Side-chain swaps in a nanobody against a GSKIP domain-containing protein

The target is a GSKIP domain-containing protein from Atheliaceae: MSVVSPGSPSLYNFDSDELERALEEQSFGISEFELEDSTSSLESSALVTLLEGEVVAISLSSRGYQLIRNPRSSSPRMGKIYEAIESLLQSVSPLYERKRRENLFAQLERWS

The starting binder is a 122-residue nanobody: QVQLQESGGGLVQPGGSLRLSCSASGSGVRILVFGWYRQALGKQRELVANITRRGHTNYIDSVKGRFTISRDNAKNMVYLQMNSLKPEDTAVYFCNAIVASLRSIIDIDDYWGQGTQVTVSS

Structure prediction before any mutation:
Amino acid sequence: MSVVSPGSPSLYNFDSDELERALEEQSFGISEFELEDSTSSLESSALVTLLEGEVVAISLSSRGYQLIRNPRSSSPRMGKIYEAIESLLQSVSPLYERKRRENLFAQLERWS
Amino acid sequence: QVQLQESGGGLVQPGGSLRLSCSASGSGVRILVFGWYRQALGKQRELVANITRRGHTNYIDSVKGRFTISRDNAKNMVYLQMNSLKPEDTAVYFCNAIVASLRSIIDIDDYWGQGTQVTVSS
């Protein structure tokens, strides 16, 4: 989220901000991430270190989220478009899936 | 380019301890994940433990509670403290690193050391 005034030039990179925010919301289920400096693309990218100790590269464009690199796998999931980051992470990280379920149950117990 | 050098292997009695070390050398690199793998005679190489930059660890079930992985990010070192060693732990242990280039952020490479022998025998 931008901290600058409306109409400021700092708001002009929406895809990069969207990817960053999406990954920040997933901090419960990943070890860390690092955004790529985008120089000229309508596409933003990040490296994500998974809880399993694997590293994947993820992109976001107008088409959605996409797995663009996995050095340990030539999985058929390479190139698949996901509408939600949760779906992408769930497809490559069983530990993410478990943590997501645990986090959801903890929230539901808080509200019961 | 990254070079990994293991040390600390040897012969030890059952119930004994060893500490493996691995140094990573190379310029302009960030090591995202360090790992220790092992390969026993006639078997496939298997993960033993890994550790991320932020310190998240994974272990295979057979070593949990006995082995501890740790890393020193300033020195680009990874360690495997192996306690309560069993004959089944006998293997060549390999250091592994997943590395990101400072130049191109999607350049992720996987590097391996040459291995160090651990033998647990009476």
């Amino acid at each position: 989220m931008s901290v600058v005034s409306p109409g400021s030039p700092s708001l002009y990179n929406f895809d990069s901000d969207e990817l960053e925010r999406a990954l920040e919301e997933q901090s419960f289920g990943i070890s860390e991430f690092e955004l790529e400096d985008s120089t000229s693309s309508l596409e933003s990218s990040a490296l994500v270190t998974l809880l399993e100790g694997e590293v994947v590269a993820i992109s976001l464009s107008s088409r959605g989220y996409q797995l663009i690199r996995n050095p340990r796998s030539s999985s058929p999931r390479m190139g698949k478009i996901y509408e939600a980051i949760e779906s992408l992470l769930q497809s490559v990280s069983p530990l993410y899936e478990r943590k997501r379920r645990e986090n959801l149950f903890a929230q539901l117990e808080r509200w019961s | 380019q990254v070079q990994l050098q293991e040390s600390g292997g040897g012969l030890v009695q059952p119930g004994g301890s060893l500490r493996l070390s691995c140094s990573a050398s190379g310029s302009g690199v960030r090591i995202l994940v360090f790992g220790w793998y092992r390969q026993a005679l006639g078997k496939q190489r298997e993960l033993v433990a890994n550790i991320t930059r932020r310190g998240h660890t994974n272990y295979i079930d057979s070593v949990k509670g006995r082995f501890t992985i740790s890393r020193d990010n300033a020195k680009n070192m990874v360690y495997l403290q192996m306690n309560s060693l069993k004959p089944e732990d006998t293997a060549v242990y390999f250091c592994n690193a997943i590395v990101a280039s400072l130049r191109s952020i999607i350049d992720i490479d996987d590097y391996w050391g040459q291995g160090t022998q651990v033998t647990v025998s009476s």

The site lies mainly on target strands and loops, where a hydrophobic patch (L47, V55, A57) is accompanied by acidic residues (E32, E34, E36, E52) and basic ones (R69, R72). Initially, the binder's CDR1 meets target E34, G53 and V55, while CDR2 covers target S31, E32 and the stretch from T49 to E52. CDR3 spans the patch between target E36 and R72. Numbering runs sequentially along each chain and follows no antibody scheme.

All structures and binding outcomes here are computed predictions, not experimental findings. Each variant is made from and compared with the working design, the best so far.

1. I106L, I108T and D109P in CDR3 are expected to leave the strength of the complex about unchanged. Binder residue 106 moves from target E36 and A57 to I68 and R69. The smaller, more polar T108 keeps only target L47, and position 109 has no stable contact before or after. Binder I105 gains packing against target A46 and L47, while binder Y37 and N96 lose their hydrogen bonds to target R72. Gains may offset losses, and the starting sequence remains the working design.

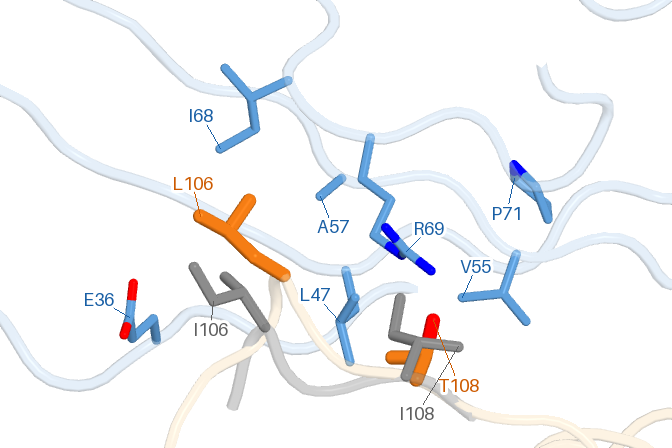
I106L and I108T near target L47, I68 and R69, with old side chains in gray, new ones in orange and target residues in blue. Throughout, dashed lines are the polar contacts of just the one model drawn; only those that persist from model to model count as bonds in the text.

2. With N96Q, I98F and I105H in CDR3, the binder is predicted to underperform the working design. Q96 loses the hydrogen bond to target R72, F98 keeps target V55 but leaves R72, and H105 gives up target E36. The binder also shifts, which suggests that the larger side chains fit poorly together. The swaps are dropped.

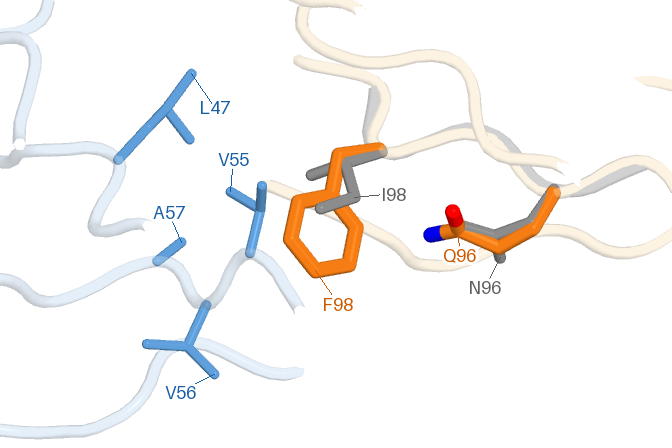
I98F and N96Q near target L47 and V55, with the old binder superimposed on the new pose.

3. N50L and R53L in CDR2 are expected to lower affinity. Binder N50 hydrogen-bonds to the backbone of target E52, and binder R53 forms a salt bridge with target E32. A leucine side chain can do neither: L50 rests against target G53, and L53 finds no lasting partner. The lost polar pairings probably contribute, and neither swap is kept.

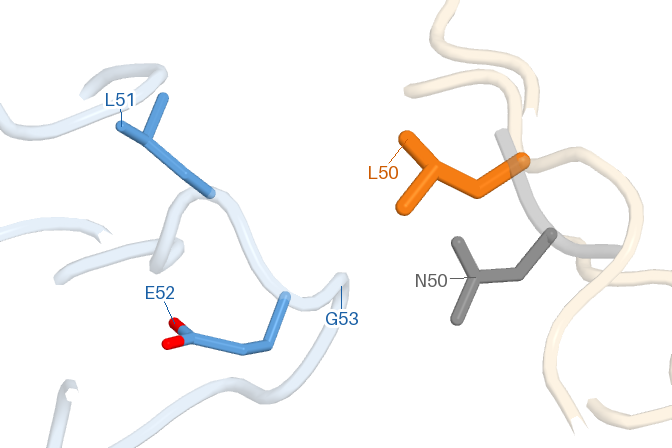
N50L beside target L51, E52 and G53.

4. V33N in CDR1 and I108V in CDR3 are expected to weaken the complex. Binder residue 33 trades packing against target G53 for a hydrogen bond to target T49. The shorter V108 no longer reaches target V55, which binder L32 also releases. The new hydrogen bond may not repay the reduced cover of the hydrophobic patch. The working design stands.

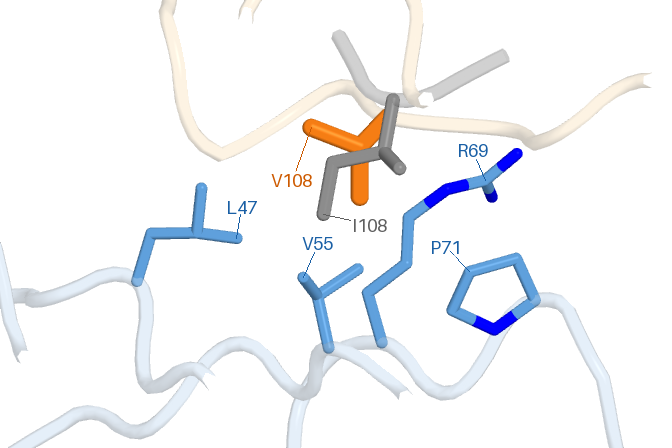
I108V among target L47, V55, R69 and P71.

5. With R53G in CDR2 and I105R and I106T in CDR3, the binder is predicted to fall far below the working design. The original residues provide a salt bridge to target E32 and packing against target E36 and A57. Glycine cannot form that bridge, but the variant has no reliable placement from which to read new contacts. It is set aside.

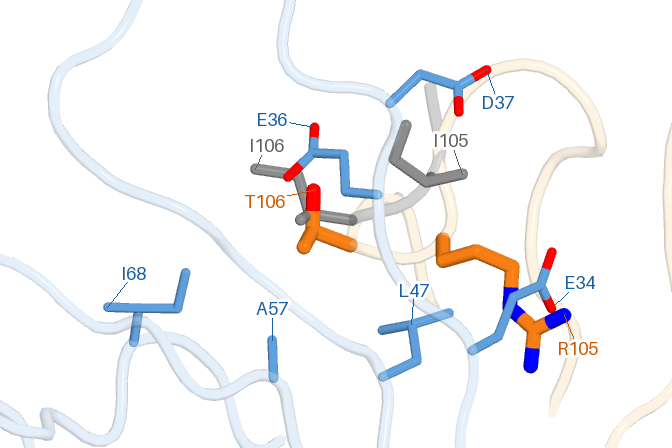
I105R and I106T near target E36 and A57, overlaid on the earlier design's pose.

6. R54V in CDR2 and S104N in CDR3 are expected to raise affinity. Binder R54 packs against target E32 without a salt bridge, so its charge may be dispensable, and the compact valine contacts both target S31 and E32. N104 grazes target E36, where serine had no stable contact, and binder I108 adds packing against target R69. Neither swap can be credited alone, and both enter the working design.

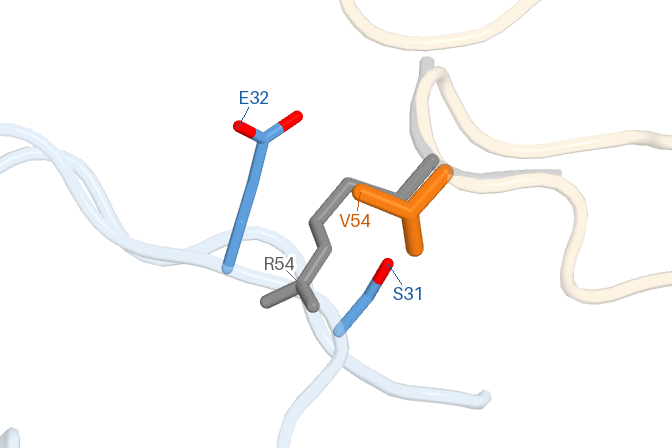
R54V beside target S31 and E32.

7. T52H in CDR2 and D110W in CDR3 are expected to weaken the complex greatly. Binder T52 hydrogen-bonds to target S31 and fits against S31 and T49, while binder D110 now only brushes target R72. Bulky rings may crowd these sites, although the variant's pose is too uncertain to show this. Both swaps are discarded.

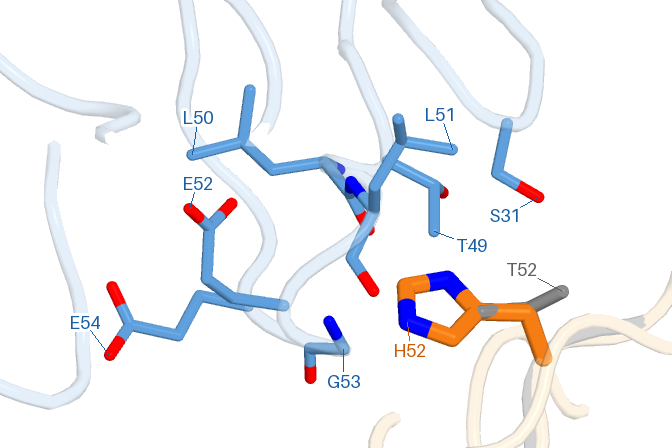
T52H near target S31 and T49, overlaid on the earlier design's pose.

8. With T52N and N58I in CDR2 and I105M in CDR3, the binder is predicted to underperform by a wide margin. The swaps alter the partner of target S31, the residue that hydrogen-bonds to the backbone of target L51 and E52, and a light contact with target E36. No dependable pose emerges, but the side chain of I58 cannot supply asparagine's hydrogen bonds, a plausible cost. The working design is retained.

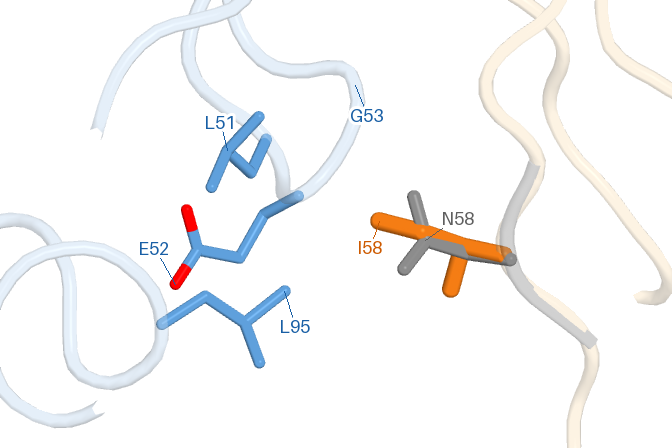
N58I near target L51 and E52, overlaid on the earlier design's pose.

9. R30K and V33T in CDR1, with A100G in CDR3, are expected to lower affinity sharply. K30 keeps its charge yet loses the salt bridge to target E34. T33 leaves target G53 for faint contact with target T49 and V55, and G100 loses alanine's slight touch on target L47. The pose shifts, so even conservative swaps can together rearrange a modelled interface. None is kept.

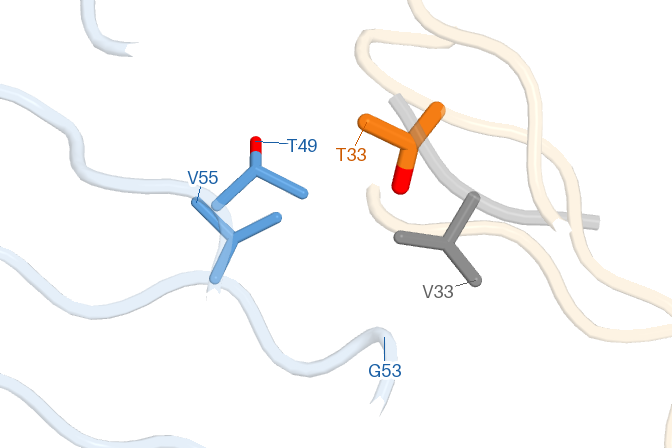
V33T near target T49, G53 and V55.

10. R53S and H56Y in CDR2, with D110E in CDR3, are expected to weaken the complex severely. Serine cannot preserve the salt bridge to target E32. Tyrosine replaces a histidine that packs against target L51 and hydrogen-bonds to its backbone, and glutamate lengthens a side chain that skims target R72. With no trustworthy pose, the cause remains unresolved, and the variant is dropped.

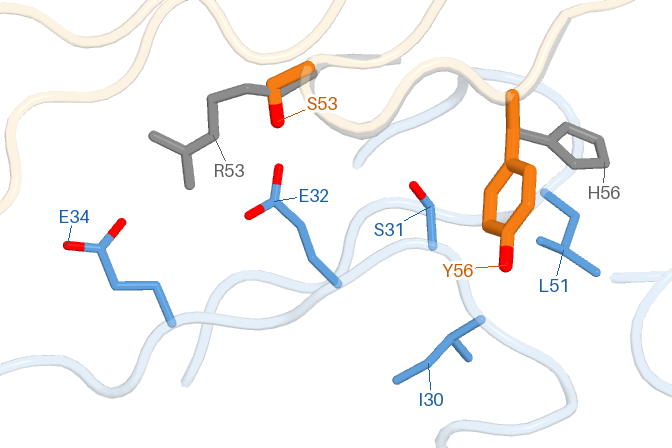
H56Y and R53S near target E32 and L51, overlaid on the earlier design's pose.

11. With V33A in CDR1 and D109L in CDR3, the binder is predicted to perform far worse than the working design. It adopts a different pose, in which A33 leaves target G53 and only grazes target L47. Binder residue 109 exchanges a marginal contact with target R69 for packing against target P76, outside the original site. Either change could encourage the move, and neither is retained.

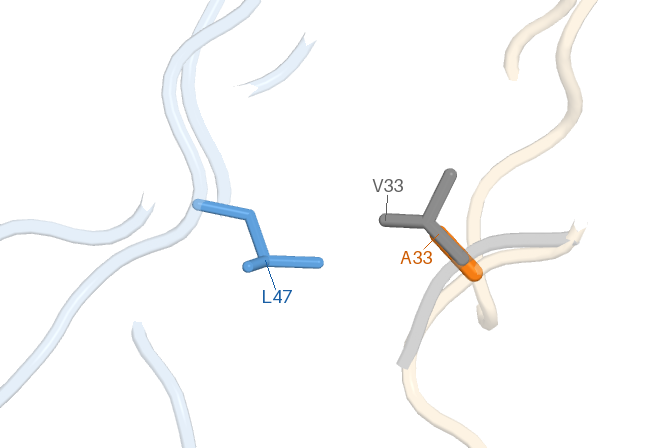
V33A near target L47, with the old binder superimposed on the new pose.

12. L32Y in CDR1, with I105V and I106T in CDR3, is expected to raise affinity. Binder residue 32 leaves target V55 to pack against target L47 and hydrogen-bond to target E34, a pairing suited to tyrosine's ring and hydroxyl. Where binder I105 only brushed target E36, V105 makes a backbone hydrogen bond to it and packs against target E36, A46, L47 and A57. Binder residue 106 moves from target E36, S45 and A57 to I68 and R69, with a backbone hydrogen bond to R69. Binder L102 also gains a backbone pairing with target D37, suggesting a better-seated CDR3. Credit belongs to the set, since I106T also appears in variant 5, and all three swaps join the working design.

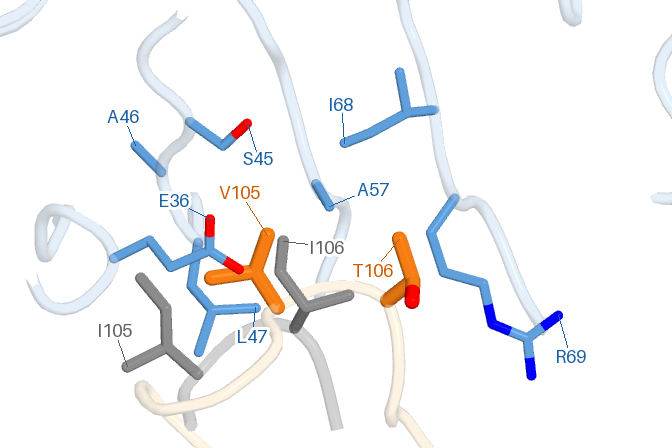
I105V and I106T among target E36, L47, A57, I68 and R69.

13. V33Y in CDR1 and R53P in CDR2 are expected to weaken the complex. Y33 reaches target L47 and V55 instead of G53, apparently displacing binder Y32 from target L47 and E34. Proline removes the salt bridges that binder R53 now makes with target E32 and E34, and binder R30 loses its bridge too. The added packing seems a poor trade, and the working design stands.

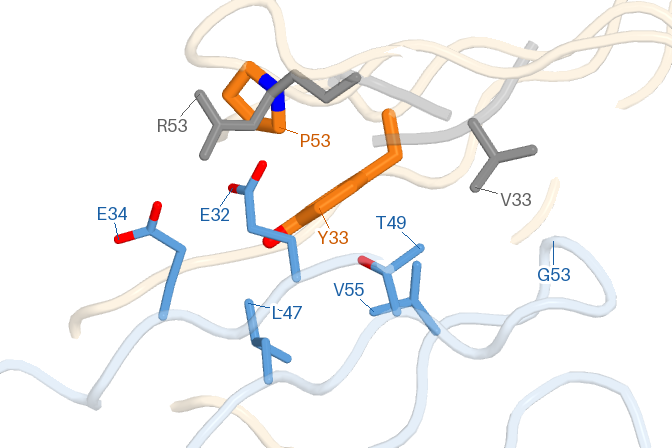
V33Y and R53P near target E32, E34, L47 and V55.

14. With A100W and L102N in CDR3, the binder is predicted to trail far behind the working design. W100 keeps alanine's contact with target L47 and adds target E34, while N102 loses leucine's packing against both and the backbone bond to target D37. The pose shifts, and binder R30 and Y32 lose their polar links to target E34. Crowding and lost hydrophobic contact may both contribute, and the swaps are dropped.

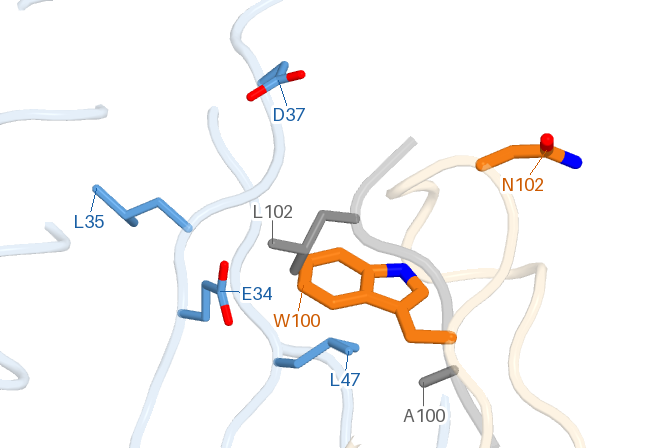
A100W and L102N near target E34, D37 and L47.

15. N96Y and L102K in CDR3 are expected to lower affinity greatly. Y96 loses the hydrogen bond to target R72 and scarcely reaches target G53. K102 keeps the backbone bond to target D37 and adds a salt bridge there, but gives up target L47. The new charge pair apparently cannot cover these losses, and neither swap is kept.

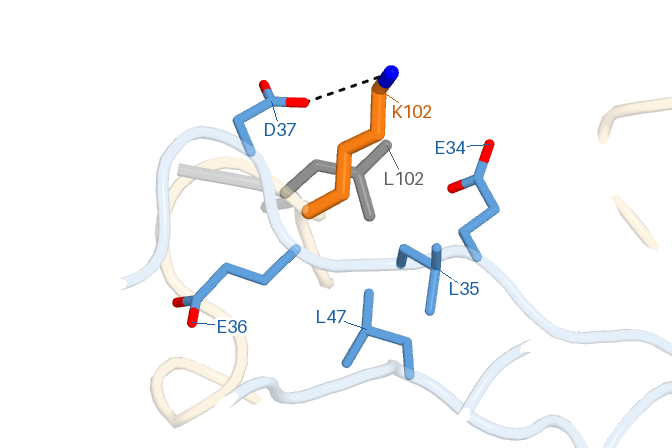
L102K beside target E34, D37 and L47.

16. N58G in CDR2 and R103F in CDR3 are expected to weaken the complex severely. Glycine removes the amide that hydrogen-bonds to the backbone of target L51 and E52. Phenylalanine removes a positive charge lying loosely against target E36 and D37. Either loss could matter, but the variant cannot be placed with confidence. The working design is unchanged.

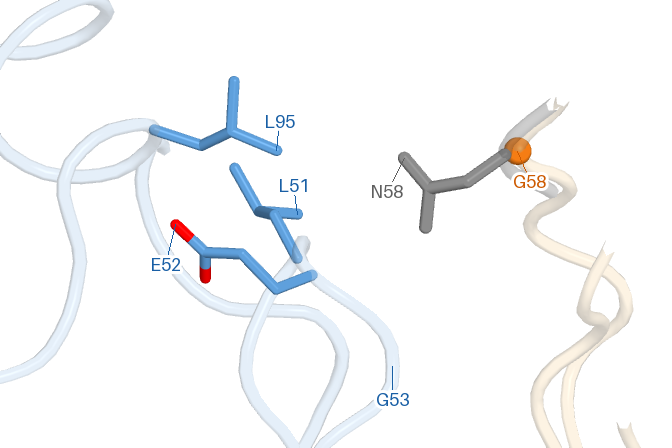
N58G near target L51 and E52, overlaid on the earlier design's pose.

The best design is variant 12, which carries L32Y, R54V, S104N, I105V and I106T. Its interface is modelled with confidence, and it is predicted to be a far better binder than the starting nanobody.

Its sequence is: QVQLQESGGGLVQPGGSLRLSCSASGSGVRIYVFGWYRQALGKQRELVANITRVGHTNYIDSVKGRFTISRDNAKNMVYLQMNSLKPEDTAVYFCNAIVASLRNVTDIDDYWGQGTQVTVSS

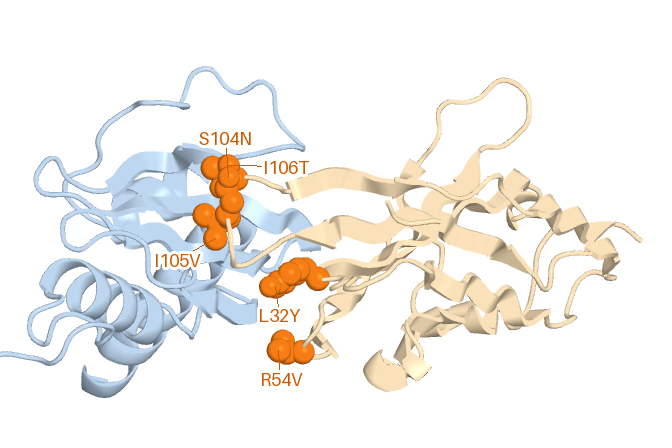
The whole final complex, with the target in pale blue, the binder in pale orange and side chains that differ from the start as orange spheres.

The predictions favor a binder that covers the hydrophobic patch while satisfying the polar groups around it, although no swap is tested alone. On the patch, they favor aliphatic binder residues: I98, a small A100, L102, V105 and I108. Binder Y32 links target L47 to E34, and the CDR3 backbone at 102, 105, 106 and 108 hydrogen-bonds to target D37, E36 and R69.

Around the patch, they favor binder arginines at 30 and 53 for target E34 and E32, with compact valines at 33 and 54. Binder N50, H56 and N58 supply hydrogen bonds to the backbone of target L51 and E52, binder T52 serves target S31, and binder Y37, N96 and D110 meet target R72. The predictions disfavor combinations that replace binder V33 or R53, remove the CDR2 hydrogen bonds, put large rings at 52, 96 or 100, or make position 102 polar.